The target is an anti-sigma factor antagonist from Clostridia, or possibly one domain of it.

Target sequence: MPVTIETNGSTMTARLSGELDHHHTQKLREEIDRSVQKERPARLALDFSGVEFMDSSGIGLVLGRYRMMQELNGKLVLRAMPPHIRRVMRVAGIGSLEIEEESCV

Starting minibinder sequence: NAEGLPPPTLEEARELEEIYRRNDEALEEMQAGGGVAALDRFAEQSDRFMELYLEMAAKGRARLLEEAEDPKDAMERVRRWLEENQ

The predicted pose of the binder on its target:
Amino acid sequence: MPVTIETNGSTMTARLSGELDHHHTQKLREEIDRSVQKERPARLALDFSGVEFMDSSGIGLVLGRYRMMQELNGKLVLRAMPPHIRRVMRVAGIGSLEIEEESCV
Amino acid sequence: NAEGLPPPTLEEARELEEIYRRNDEALEEMQAGGGVAALDRFAEQSDRFMELYLEMAAKGRARLLEEAEDPKDAMERVRRWLEENQ
């Protein structure tokens, strides 16, 4: 299963795995969005620890969830990003948005 | 065609500057209360960035960007490298 969604208190964690490409991200987006709209968490955490590959669709996944959480007055958190993915996102300007980052430490 | 550690070309550097400038404009609009439209424009520029980045990486020109902390740092690294290695 490409995404596992858990809620602990006010934080919902979507654990991503495998490939985040154009084919896979549409279903992931729909599953995450459905759960967020139902539960309306204060924080949505996207956990990248199981992600093996990501293309530009991964950036769209992040930005769309950022928009959704902004509309709910909540926060988006990015967790466990592999170093190369984190660097690409930072240089693309994602770090200029109000998105929290949490490393594995 | 020398090898080594080439920087982005001048055309690539110009496109990067345009992407980052438009991102800064979108961020200013978001801070001024702009909504989904400003975020959508930021996302569009991020897609353009990914296309350019992948092309540069395939040609070995992305290393300076990969070491940067943010867009401003990236452009400073590119400018410094071009000055030192012309």

Every structure here is modelled, and every effect on binding comes from a calculation rather than an experiment.

We begin with L39N and F42N, in the binder's second helix, which together are predicted to diminish binding. Two hydrophobic side chains become polar amides. Neither the start nor the variant settles into a reliable pose, so contacts cannot tell us why.

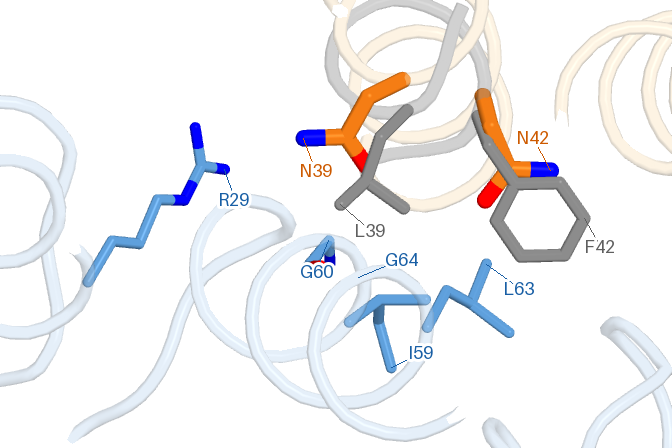
L39N and F42N near target I59, G60, L63 and G64, with the old binder laid onto the new pose; old side chains are gray, new ones orange and target residues blue. Here and below, any dashes link polar atoms that lie close in one sampled model; a bond that most other predictions lack is treated as absent in the text.

Y53L in helix 2, with P71N in helix 4, comes out behind the start in the prediction. The pair removes an aromatic ring and a backbone-stiffening proline, but the binder's placement is still too uncertain to interpret.

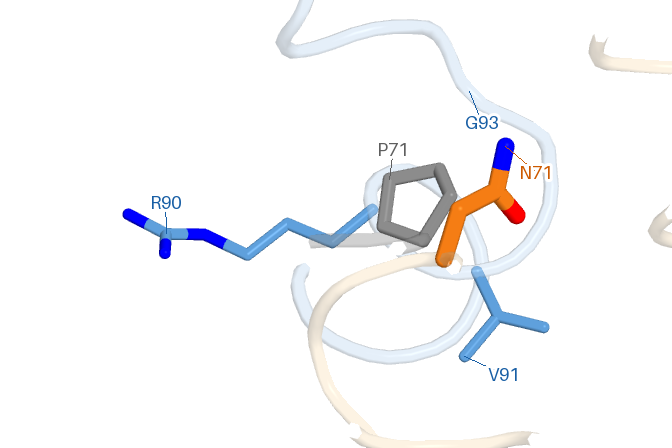
P71N, with target R90, V91 and G93.

Next, Y53T joins L65N in helix 3, and predicted binding falls below that of the start. Both new residues are more polar and less suited to a helix, though again there are no dependable contacts to read.

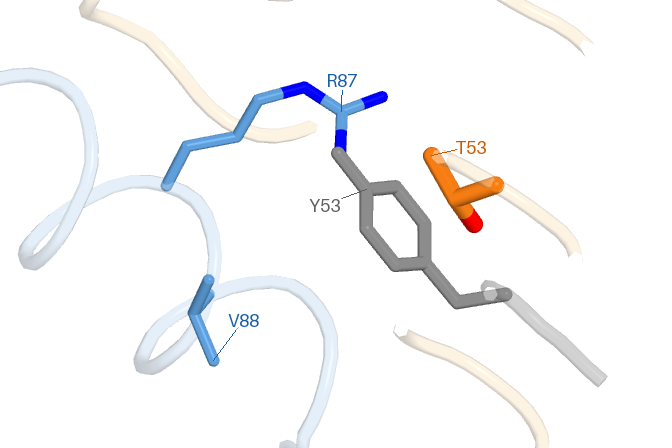
Y53T, with target R87 and V88.

Pairing V36I with L39N, both in helix 2, leaves predicted binding about the same. One position gains hydrophobic bulk and the other loses it. The pose remains unresolved, and we keep the start.

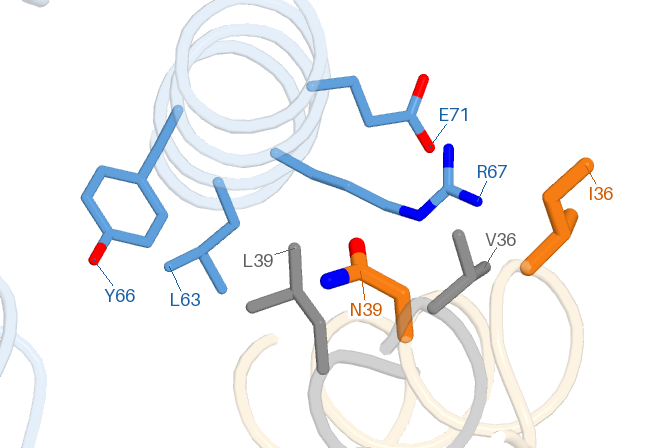
V36I and L39N, with target L63, Y66, R67 and E71.

Now take D47I, midway along helix 2. It is predicted to boost binding greatly, and a credible pose appears, with the isoleucine against target I59 and G60. Glycine has no side chain, so it leaves room on the target's helix for a neighbor to fill. A hydrophobic group probably suits that spot better than aspartate, whose charge is costly to bury. This variant becomes the running best.

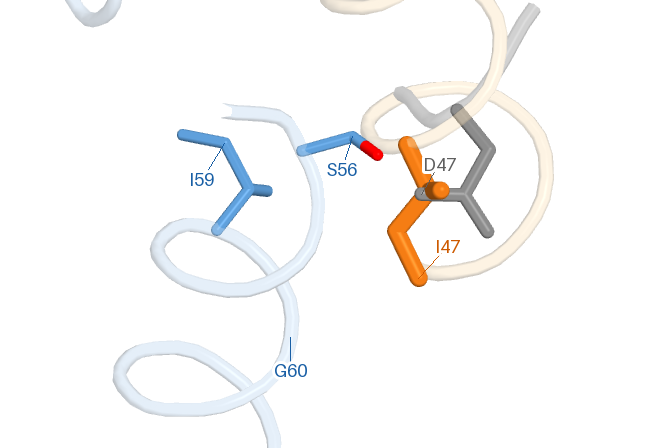
D47I, with target S56, I59 and G60.

With L39P and F49N, both in helix 2, the design comes out far behind in the prediction. In the running best, L39 rests against target Y66 and R67, and F49 covers target V91 and A92. The variant has no reliable pose. Proline disrupts helices, and asparagine is a poor cover for a nonpolar patch, so either change could be responsible.

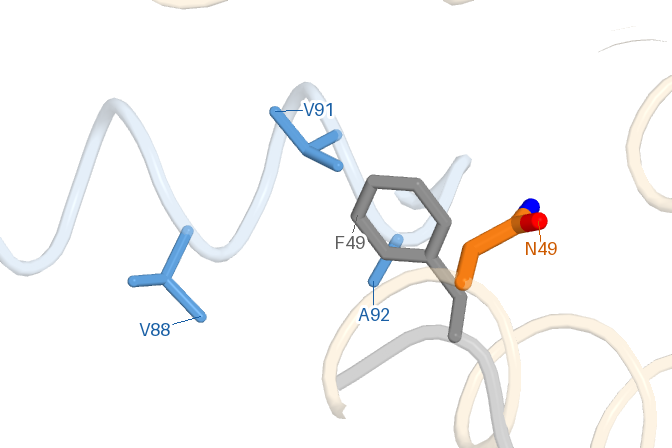
F49N, with target V88, V91 and A92.

E69Q, in the loop after helix 3, makes little difference to predicted binding. Before and after, this residue hydrogen-bonds to target R90 through its own backbone, which may be why losing the charge hardly matters. The change is not kept.

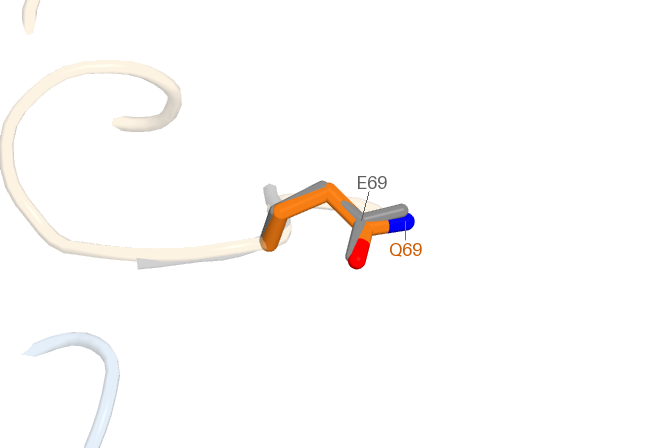
E69Q, with no target residue close enough to be drawn.

Combining S46R in helix 2 with E69L is predicted to diminish binding. Binder S46 only grazes target I59, L63, A92 and I94, whereas arginine leans on L63 and hydrogen-bonds to the backbone of A92. Meanwhile, L69 loses the link to target R90.

The rest of the interface shifts. Binder D40, F42 and M50 pick up contacts, but Y20 loses its hydrogen bond to the backbone of target V91, M30 leaves target L97, and I47 leaves target I59. Perhaps arginine is too large to fit without displacing its neighbors, although the loop change could also contribute.

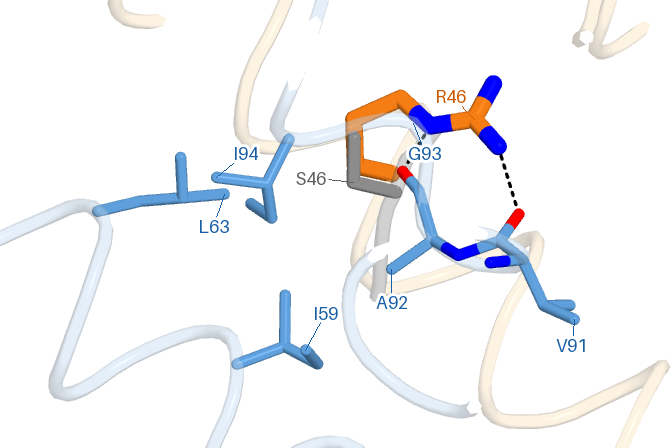
S46R, with target I59, L63, A92 and I94.

E51W in helix 2 and D70W in the loop after helix 3 put the variant far behind in the prediction. Binder E51 had lain against target S56, with D70 just brushing target R90 and V91. After the changes, the pose is uncertain. Large rings may crowd these sites, or the lost negative charges may matter.

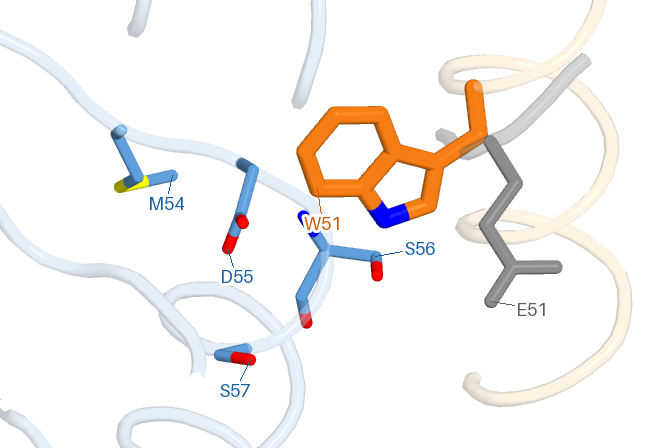
E51W near target M54, D55, S56 and S57, with the variant laid onto the earlier design's pose.

We turn to V36K, early in helix 2, and A68I, in the loop after helix 3. Predicted binding drops sharply. Binder V36 had packed against target R67, while A68 lay at the fringe of target R90 and V91. No trustworthy pose remains. Lysine beside arginine could bring charge repulsion, and isoleucine could crowd the loop, but the pair does not separate these ideas.

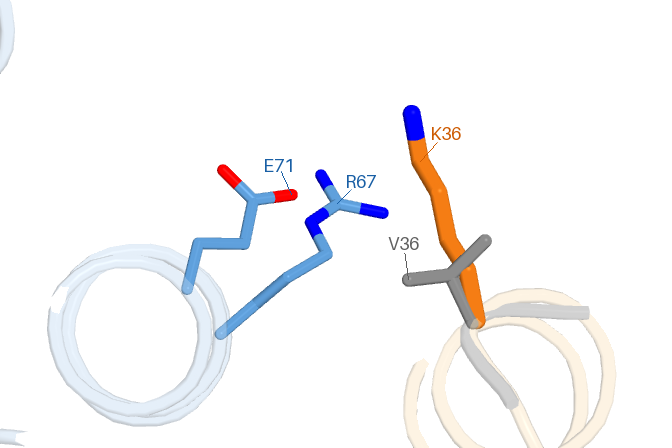
V36K, with target R67 and E71.

F42M alone, in helix 2, is predicted to diminish binding greatly. The phenylalanine had covered target G93, I94 and L97, and with methionine the binder has no dependable placement. Both side chains are hydrophobic, so the likely lesson concerns shape: a broad, rigid ring seems to fit this surface in a way that a flexible chain does not.

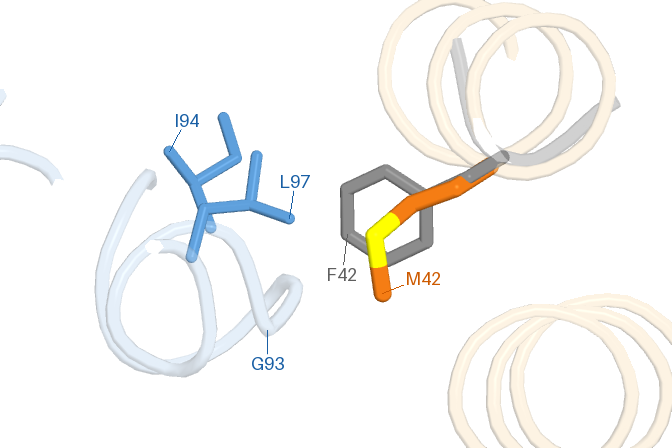
F42M, with target G93, I94 and L97.

Making F42M together with M50F, two turns along the same helix, also comes out far behind the running best in the prediction. Binder M50 had reached across target M54, D55, S56, I59 and V88, and the pose is again unreliable. Since F42M does this by itself, we learn only that a ring at position 50 does not make up for it.

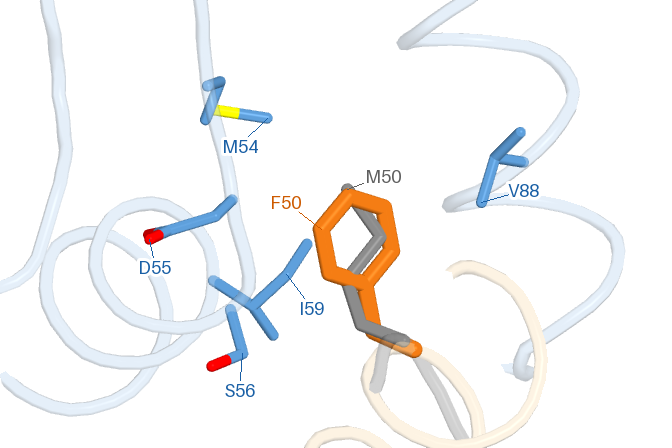
M50F, with target M54, D55, S56, I59 and V88.

For L65K in helix 3 with D70L in the following loop, the prediction is a large loss of binding. Binder L65 had only skimmed target V91, and D70 target R90 and V91. Such light contacts do not explain why the pose becomes uncertain. Adding a positive charge and removing a negative one near the target's arginines is one possible cause.

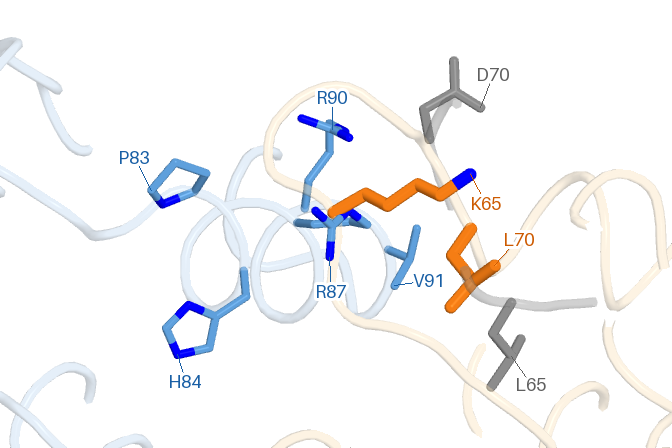
L65K and D70L near target R87, R90 and V91, with the variant laid onto the earlier design's pose.

N23Q in helix 1, together with S46L, is predicted to boost binding. Asparagine had hardly reached target A92, while glutamine, one carbon longer, hydrogen-bonds to its backbone. Leucine at 46 turns the serine's glancing contacts into packing against target L63, A92 and I94, and binder F42 gains target S96.

There are losses too: binder M30 leaves target L97, I47 loosens from target I59, and E69 loses its bond to target R90. We cannot divide the credit between the changes, and both enter the running best.

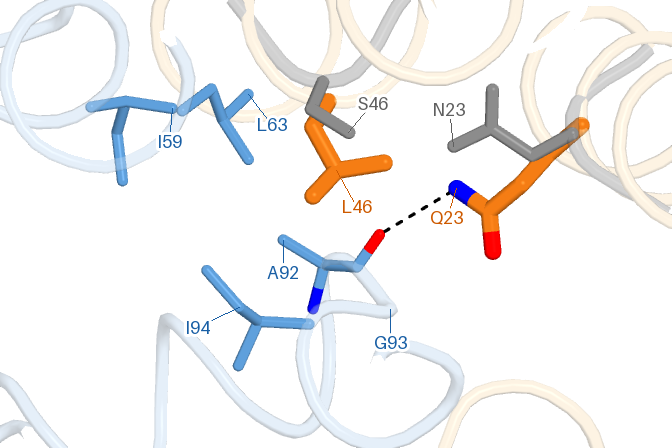
N23Q and S46L, with target I59, L63, A92, G93 and I94.

On this background, the reversal I47D comes out behind in the prediction. The isoleucine now makes only light contact with target S56, I59 and G60, and aspartate retains just a brush with I59. Binder A43 also loses target L63, and E51 loses target S56. Even loosely packed, isoleucine appears to help seat this stretch of helix, so it stays.

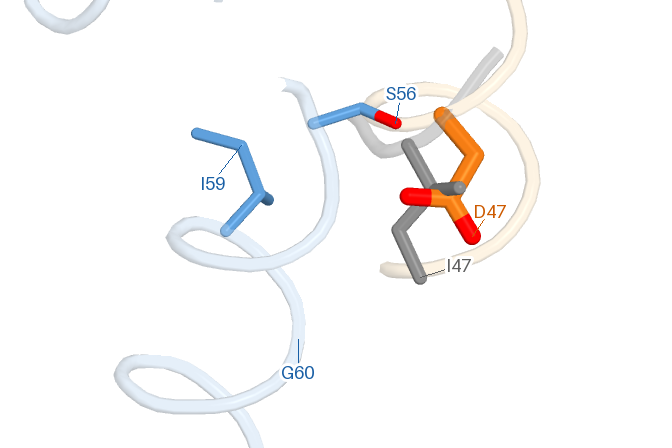
I47D, with target S56, I59 and G60.

M50F by itself leaves predicted binding essentially level. The ring keeps methionine's contacts with target S56, I59 and V88 but gives up D55. Elsewhere, binder E51 gains a hydrogen bond to target S56, and P71 meets target G93. This site seems to accept either hydrophobic shape, and the running best keeps methionine.

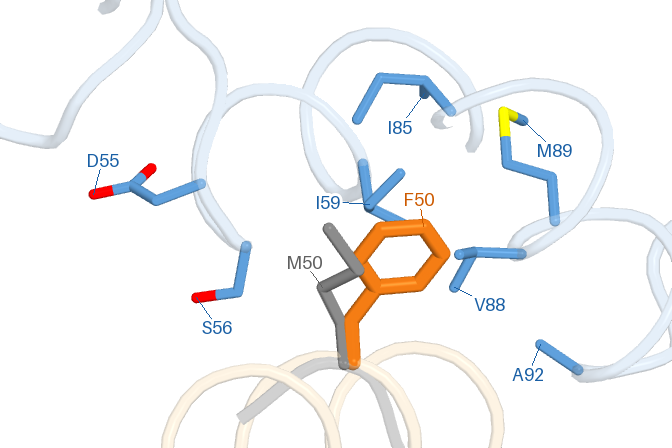
M50F, with target D55, S56, I59 and V88.

Next come L46S and W81Y, the latter in helix 4, and the pair comes out ahead in the prediction. Serine gives up leucine's packing on target L63, A92 and I94 and instead hydrogen-bonds to the backbone of A92. Binder M30 regains target L97, F42 settles onto target G93, and I47 returns to target I59.

A small residue at 46 may let its neighbors sit closer, which would fit the loosening of M30 and I47 in both the arginine and leucine variants. Neither tryptophan nor tyrosine at 81 makes steady contact with the target, but an indirect effect remains possible. Both changes go into the running best.

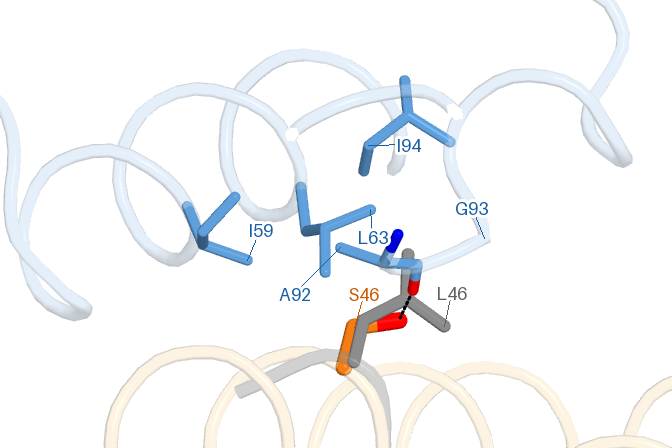
L46S, with target I59, L63, A92, G93 and I94.

Q23D, with E66T in helix 3, is predicted to diminish binding greatly. Glutamine's hydrogen bond to the backbone of target A92 disappears, and aspartate merely grazes A92 and G93. Position 66 stays at the edge of target R87 either way. Binder Y20 and S46 also lose their bonds to the target's backbone, and F42 trades target S96 for I94. New contacts from binder E51 and P71 evidently do not compensate.

Aspartate is shorter than glutamine and cannot donate a hydrogen bond to a backbone carbonyl. That makes it the likelier cause, though it is not tested alone.

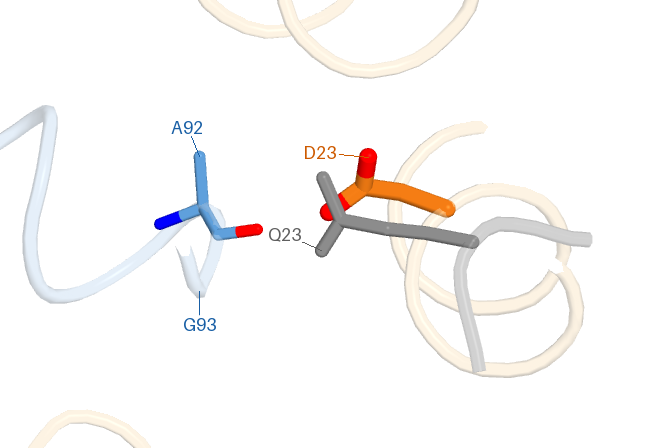
Q23D, with target A92 and G93.

With G4N in the N-terminal loop and P71R in helix 4, predicted binding rises. Position 4 has no lasting target contact before or after. Proline at 71 had rested on target V91, whereas arginine packs against target G93 and forms a backbone-to-backbone hydrogen bond with target R90. Binder L39 also gains target L97.

Unlike proline, arginine has a backbone NH to donate, so the benefit may come from the main chain more than the charge, although the two changes are not separated. Both are carried forward.

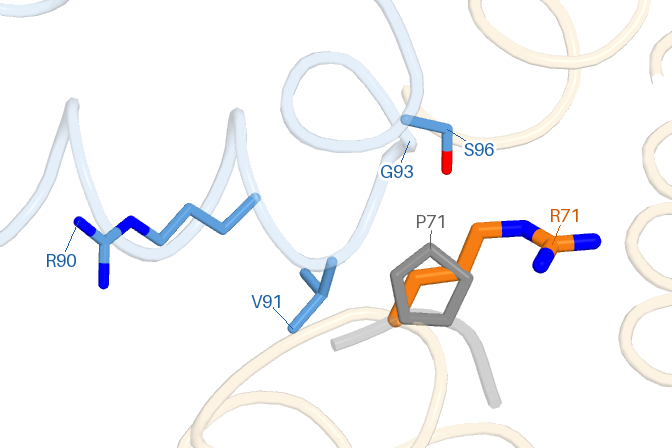
P71R, with target R90, V91, G93 and S96.

That variant is the best overall. It carries G4N, N23Q, D47I, P71R and W81Y, has a confidently modelled interface, and comes out far ahead of the start in the prediction.

Final sequence: NAENLPPPTLEEARELEEIYRRQDEALEEMQAGGGVAALDRFAEQSIRFMELYLEMAAKGRARLLEEAEDRKDAMERVRRYLEENQ

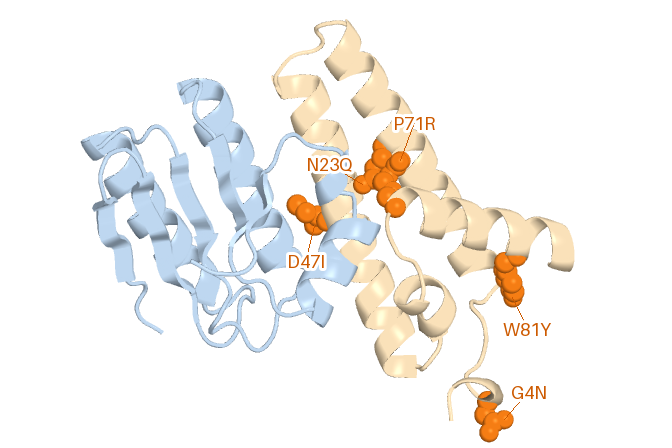
The whole final complex, with the target pale blue, the binder pale orange and the side chains that differ from the start as orange spheres.

So what does this target want? The predictions favor a largely hydrophobic face on binder helix 2. The clearest preferences are isoleucine over aspartate at 47, against target I59 and G60, and phenylalanine over methionine at 42, against target G93, S96 and L97. Position 50 takes methionine or phenylalanine over target I59 and V88. Less directly tested are binder V36 and L39 against target R67, A43 against L63, F49 against V91 and A92, and Y53 against V88.

Around that face, the predictions favor hydrogen bonds to the target's backbone: binder Y20 to V91, a glutamine at 23 and a small serine at 46 to A92, and the main chain at 71 to R90. Binder D40 adds a salt bridge to target R67.

The firmest things to avoid are a negative charge at 47 and loss of the ring at 42. Paired changes also suggest caution with aspartate at 23, bulk at 46, lysine at 36, proline within helix 2, a polar residue at 49, and large or positive replacements near the target's R87 and R90 at binder positions 65, 68 and 70.